# Substitutions in a minibinder against an XRE family transcriptional regulator

The target was an XRE family transcriptional regulator, with the sequence: MSVQEAIQTLEEERFKFSLHLKKKRLKPRMLAPVIGKSESYVRQLLSGAATGDAAKEHLDKLFKFTDYNGEGWL

The starting minibinder had the sequence: STTTAIIREAYRLIERVRRRKRAREQQQGAGAPPTAEEEEAKSELLQFLIANKEPLEEALENEEFLDDLEEVL

The predicted pose of the binder on its target:
């Protein structure tokens, strides 16, 4: 797998979660209290700008809260 | 309009995924894992949506369109 293919795969996984949130009518501001963070931080998680172990733990909480069973990107 | 053409193309790409899924199901059964061709079609659809997210903003709030996407992705 090339670096470009890996980047596309992660981009696609992030986009699929964004579709899941749209289907459930969940906006970033509604997710912020779930993980005790700002709306801006949630947007950084969803865009892939936030990384590291803490970001992965926060994203996993959002997956559980929203009942998302797809692949993550962190 | 440009938005209408983009939605029309999105549905063309959705149909390509459906055709690949039906072909897989007929050849290997409904429980078989996706083929490489089916995964490629899914990736092509996703890349198109990502590239056109802004003109698709309203469509991506439409429940019927989201249902069609969920079915194939």
């Amino acid at each position: 797998m090339s670096v470009q293919e890996a980047i596309q795969t992660l981009e696609e996984e992030r986009f699929k979660f964004s579709l899941h949130l749209k289907k459930k009518r969940l906006k970033p501001r509604m997710l912020a209290p779930v993980i005790g963070k700002s709306e801006s931080y949630v947007r950084q998680l969803l865009s892939g700008a936030a990384t590291g172990d803490a970001a992965k733990e926060h994203l996993d909480k959002l997956f559980k809260f929203t009942d998302y069973n797809g692949e993550g990107w962190l | 309009s440009t938005t209408t053409a983009i939605i029309r193309e999105a549905y063309r790409l959705i149909e390509r995924v459906r055709r690949r899924k039906r072909a897989r199901e007929q050849q290997q059964g409904a429980g078989a894992p996706p083929t490489a061709e089916e995964e490629e079609a899914k990736s092509e659809l996703l890349q198109f949506l990502i590239a056109n997210k802004e003109p698709l903003e309203e469509a991506l709030e439409n429940e019927e369109f989201l249902d069609d996407l969920e079915e194939v992705l």

All structures and binding effects described here came from computation, not from measurement.

1. L60R and E70Y left the binder predicted to be far weaker than the starting design, which remained the incumbent. Binder L60 had packed against target K22, and binder E70 had formed a salt bridge with target K23. No reliable complex emerged, possibly because adding a positive charge and removing a negative one suited these lysines poorly.

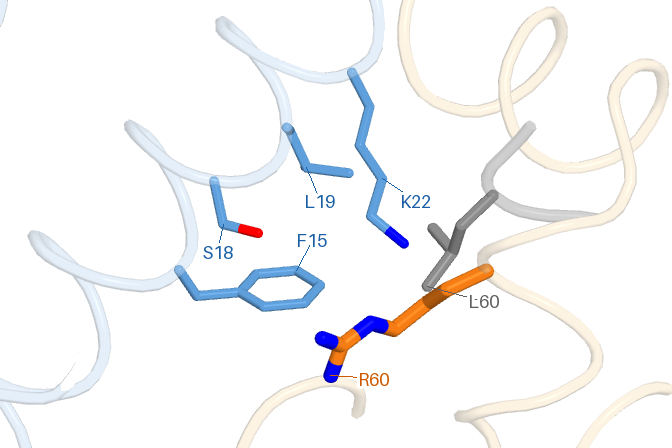
L60R near target F15, S18, L19 and K22, with the old side chain gray, the new one orange and target residues blue. Here and below, any dashes link polar atoms that lie close in one sampled model; the text goes by what most predictions agree on, which may be fewer bonds.

2. Against the incumbent, E70F with L73V was predicted to lose heavily on binding. Binder L73, in a loop, had only grazed target K16 and L19. The design could not be placed with confidence, but phenylalanine's inability to form a salt bridge with target K23 seemed the likelier cause.

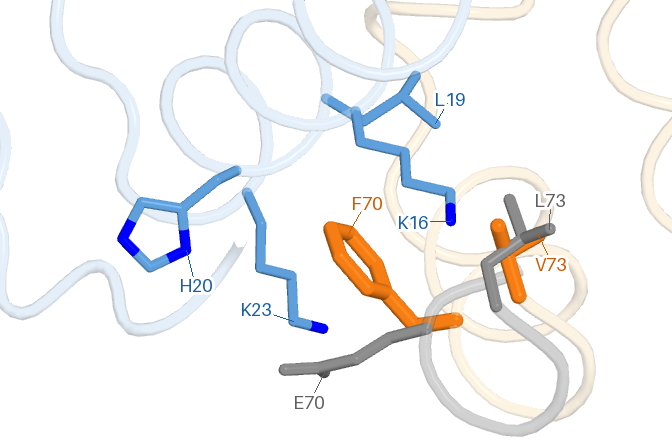
E70F and L73V near target K16, L19, H20 and K23.

3. The binder with Q47M and E70D was a weaker predicted hit than the incumbent. Methionine lay against target Q8 and E12 but lacked glutamine's hydrogen bond to E12. Aspartate kept the salt bridge to target K23, so the missing hydrogen bond was a plausible cause, although the shorter acid may also have contributed.

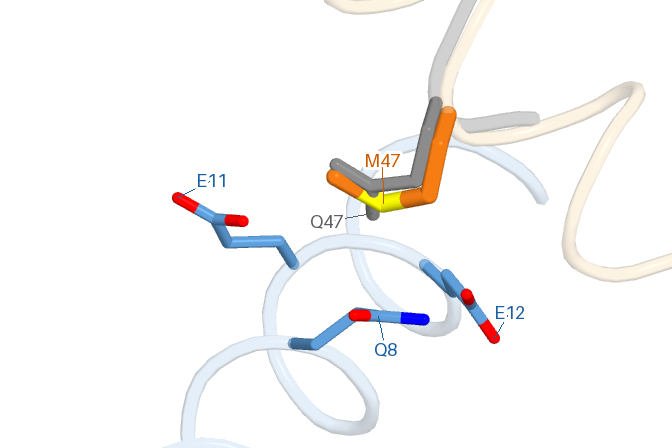
Q47M near target Q8, E11 and E12.

4. In modelled binding, the design with E40A and P55K was improved, and it became the incumbent. Neither position, both in the binder's second helix, made steady target contact before or after, and binder K53 ceased to pack against target F15. The contacts did not explain the gain, though replacing a helical proline may have steadied the fold.

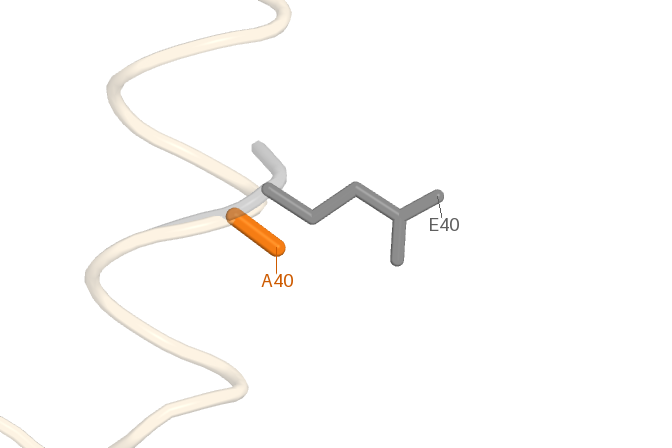
E40A, with no target residue close enough to draw.

5. With L46I, E61D and L73Y, computed binding came out far weaker than for the incumbent. Binder L46 had rested against target E12 and K16, binder E61 had paired with target K22, and binder L73 had been peripheral. No dependable binding mode was found. Branching near the backbone, a shorter acid or a bulkier terminus could each have disturbed the fit.

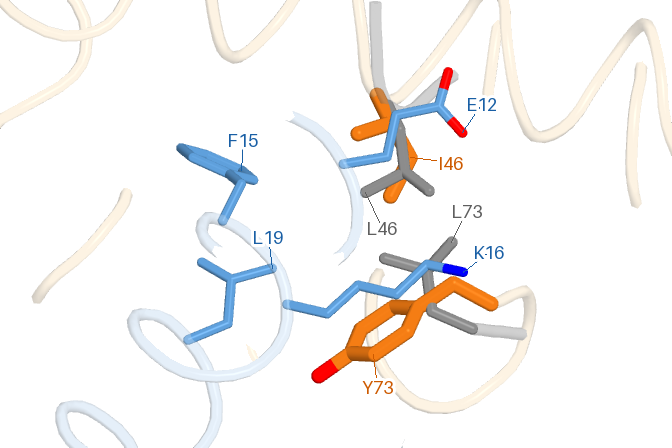
L46I and L73Y near target E12, F15, K16 and L19.

6. S43G, K53L and D67P left a far weaker predicted binder, with no settled position on the target. The original side chains had, respectively, hydrogen-bonded to target E12, brushed target F15 and formed a salt bridge with target K23. Glycine and proline could supply neither polar interaction, and both tend to destabilize helices.

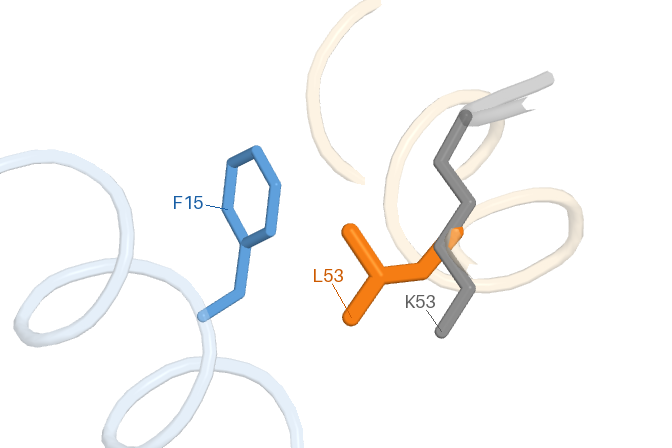
K53L near target F15.

7. Against the incumbent, A36P with E63P won on predicted binding, and both were carried forward. Binder position 36 made no lasting target contact in either form, while E63P removed a salt bridge to target R25, which was apparently dispensable. No new contact accounted for the gain; prolines near the starts of helices may have stiffened the backbone favorably.

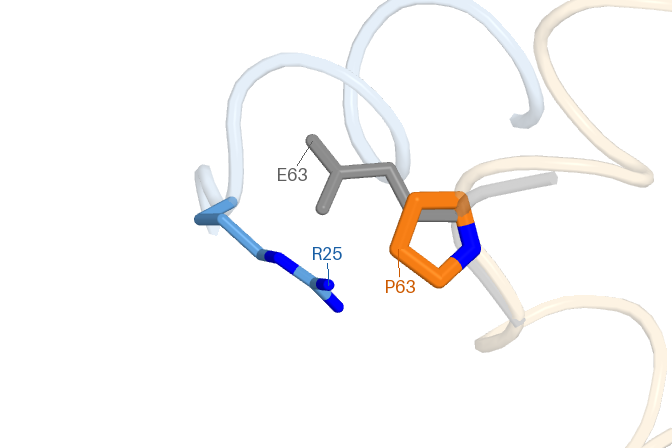
E63P near target R25.

8. The binder with S43I and E70D was a much weaker predicted hit, and its placement was uncertain. Binder S43 had hydrogen-bonded to target Q8 and E12, which an isoleucine side chain cannot do. Since aspartate had still reached target K23 in design 3, suspicion fell more on S43I, although neither substitution was tested alone.

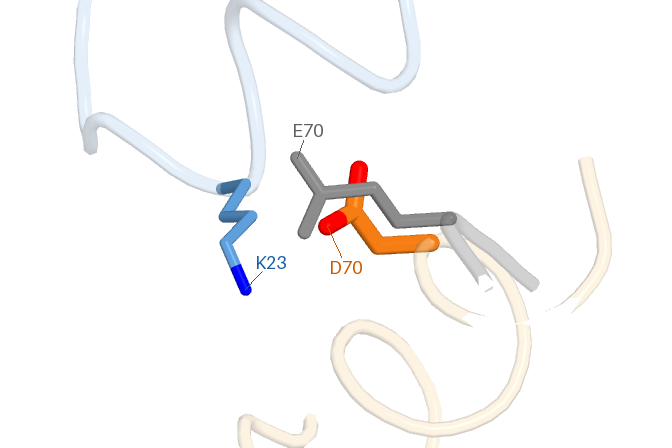
E70D near target K23.

9. In computed binding, the design with L46I and Q47F was severely impaired. Both original residues had engaged target E12, binder L46 by packing and binder Q47 by a hydrogen bond. No trustworthy complex was obtained, perhaps because reshaping one and making the other nonpolar left that carboxylate poorly accommodated.

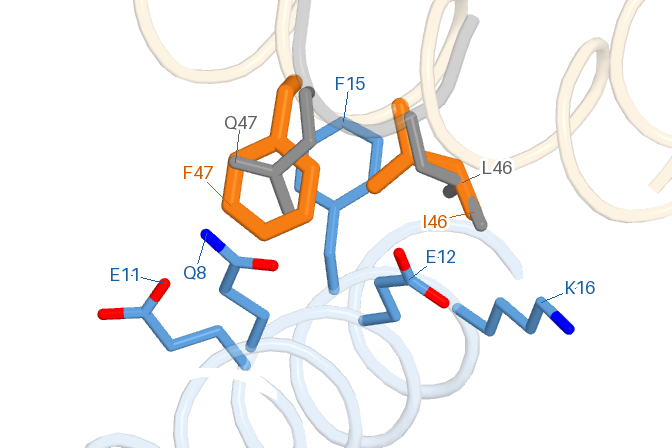
L46I and Q47F near target Q8, E11, E12, F15 and K16.

10. With L46V and E70F, predicted binding came out far below the incumbent's, without a well-defined complex. Valine offered less reach than leucine toward target E12 and K16, and phenylalanine offered no charge for target K23. Two separate parts of the interface were therefore probably weakened together.

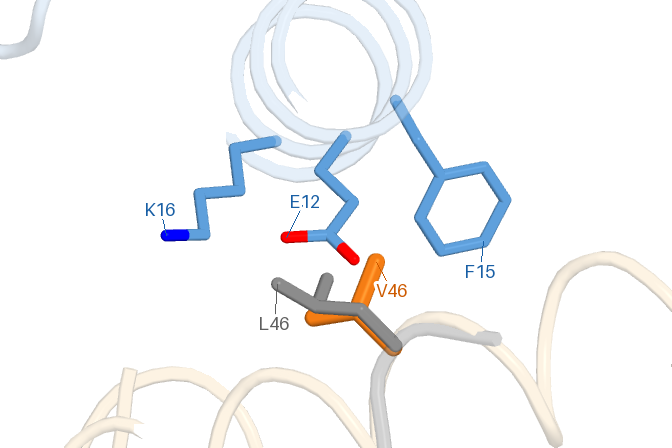
L46V near target E12, F15 and K16.

11. L46F and L49A left the binder far weaker in the prediction. Binder F46 added target F15 to leucine's contacts, and binder A49 still touched that ring. Binder E57 and E61 gained salt bridges to target K22 and K27, respectively, and binder L60 reached target L19. However, binder S43 and Q47 lost their hydrogen bonds to target E12, and Q47 also left target Q8. The new contacts apparently could not compensate.

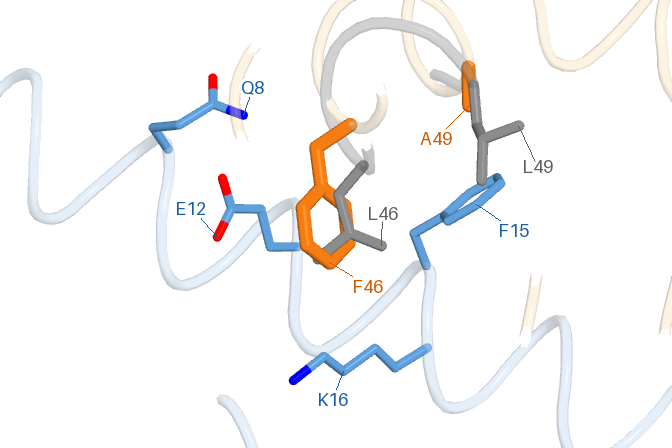
L46F and L49A near target Q8, E12, F15 and K16.

12. Against the incumbent, L60K with E61P was expected to lose badly on binding. Binder L60 and E61 had held target K22 through packing and a salt bridge. No reliable arrangement was found; the new lysine may have repelled the target's, while proline removed the acid and may have distorted the second helix.

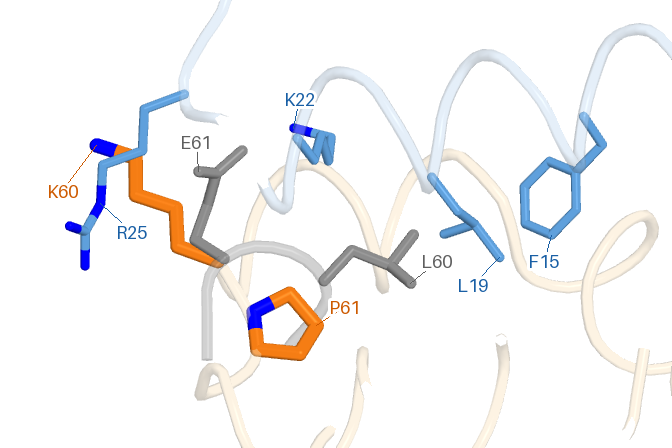
L60K and E61P near target F15, L19, K22 and R25.

13. The binder with L46E and E70Q was modelled as a far weaker hit, with no convincing placement. Glutamate introduced a like charge where leucine had lain against target E12, and glutamine neutralized a partner of target K23. Both substitutions plausibly worsened the match of charges.

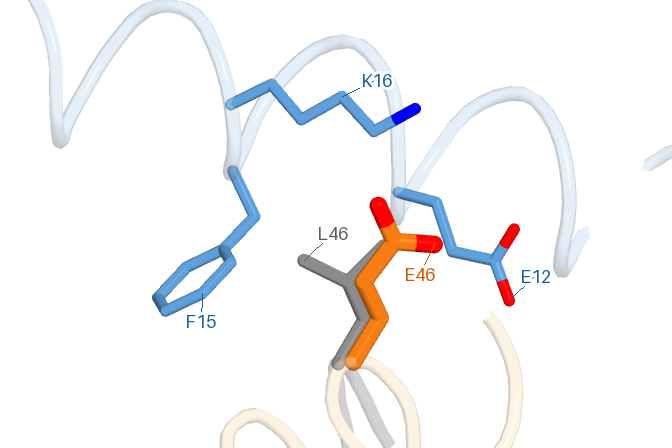
L46E near target E12, F15 and K16.

14. In predicted binding, the design with L49R and E70N was greatly impaired. Binder L49 had given target F15 a nonpolar neighbor, and binder E70 had paired with target K23. The complex remained unresolved, but placing charge beside the ring and withdrawing it from the lysine probably suited neither site.

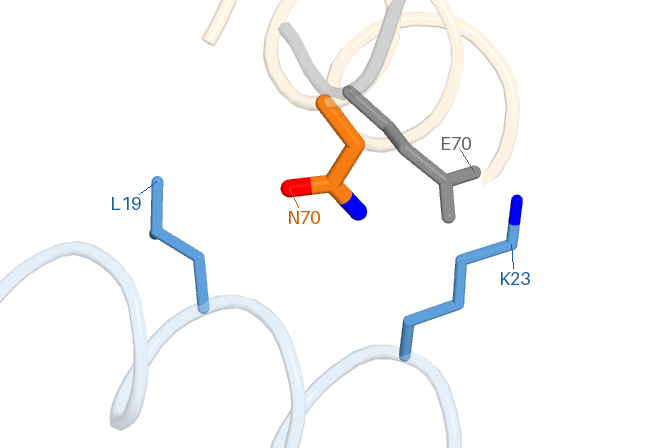
E70N, laid onto the earlier design's pose, near target L19 and K23.

15. With T2F, E39R and E58D, computed binding came out stronger, and this design became the incumbent. Binder position 2 lay in the first helix and the other two in the second. None contacted the target consistently before or after, so the gain could not be traced to a contact or to one substitution.

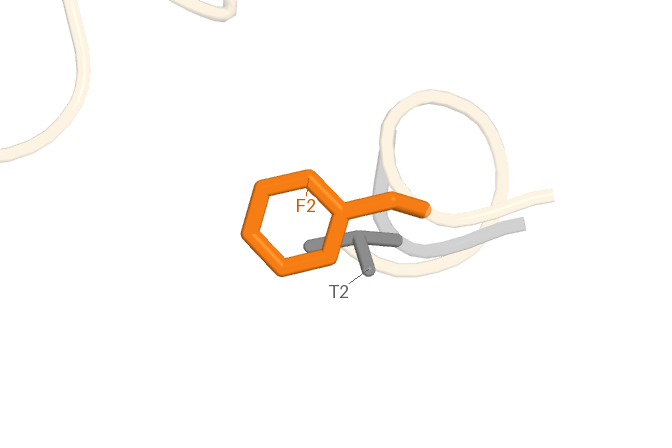
T2F, with no target residue close enough to draw.

16. Q47F and L69Y left a much weaker predicted binder that could not be positioned reliably. Binder Q47 had hydrogen-bonded to target E12, and binder L69, in the third helix, had nestled against target L19. Phenylalanine could not preserve that bond, and tyrosine may have been too bulky for leucine's place.

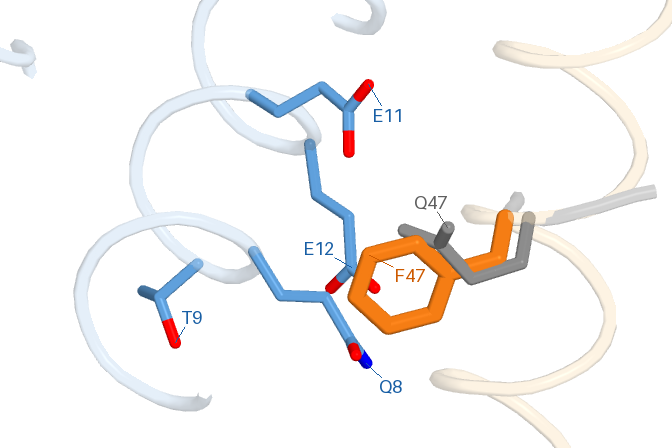
Q47F, laid onto the earlier design's pose, near target Q8, T9, E11 and E12.

Design 15 was the best overall, with a confidently modelled interface and far better predicted binding than the start. It carried T2F, A36P, E39R, E40A, P55K, E58D and E63P, giving the sequence: SFTTAIIREAYRLIERVRRRKRAREQQQGAGAPPTPEERAAKSELLQFLIANKEKLEDALENPEFLDDLEEVL

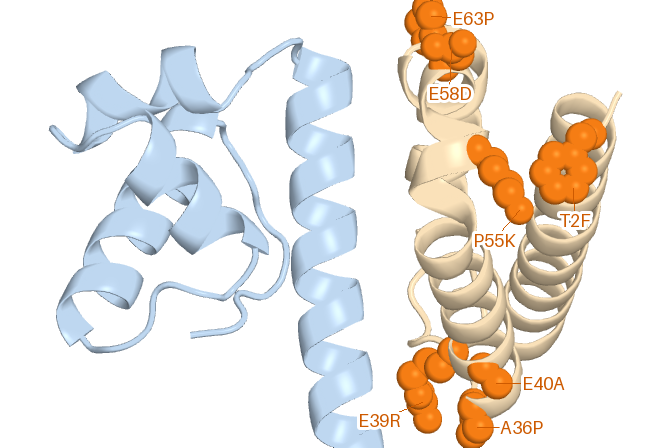
The final complex, with the target pale blue, the binder pale orange and side chains differing from the start as orange spheres.

The predictions favored a binder that matched three features of the target's helical face. Target E12 called for hydrogen-bond donors, supplied by binder S43 and Q47. The surface around target F15 called for aliphatic side chains: binder L46 against target E12 and K16, binder L49, I50 and the hydrocarbon portion of K53 against the ring, and binder L69 against target L19. Target K22 and K23 called for acids, supplied by binder E61, D67 and E70, with binder L60 and L66 packing alongside.

Because substitutions always came in groups, these individual preferences remained inferences. The predictions disfavored designs that removed the donors, reshaped or charged the interface leucines, or neutralized the acids facing the lysines. Every predicted gain kept these residues and introduced side chains that made no steady contact with the target.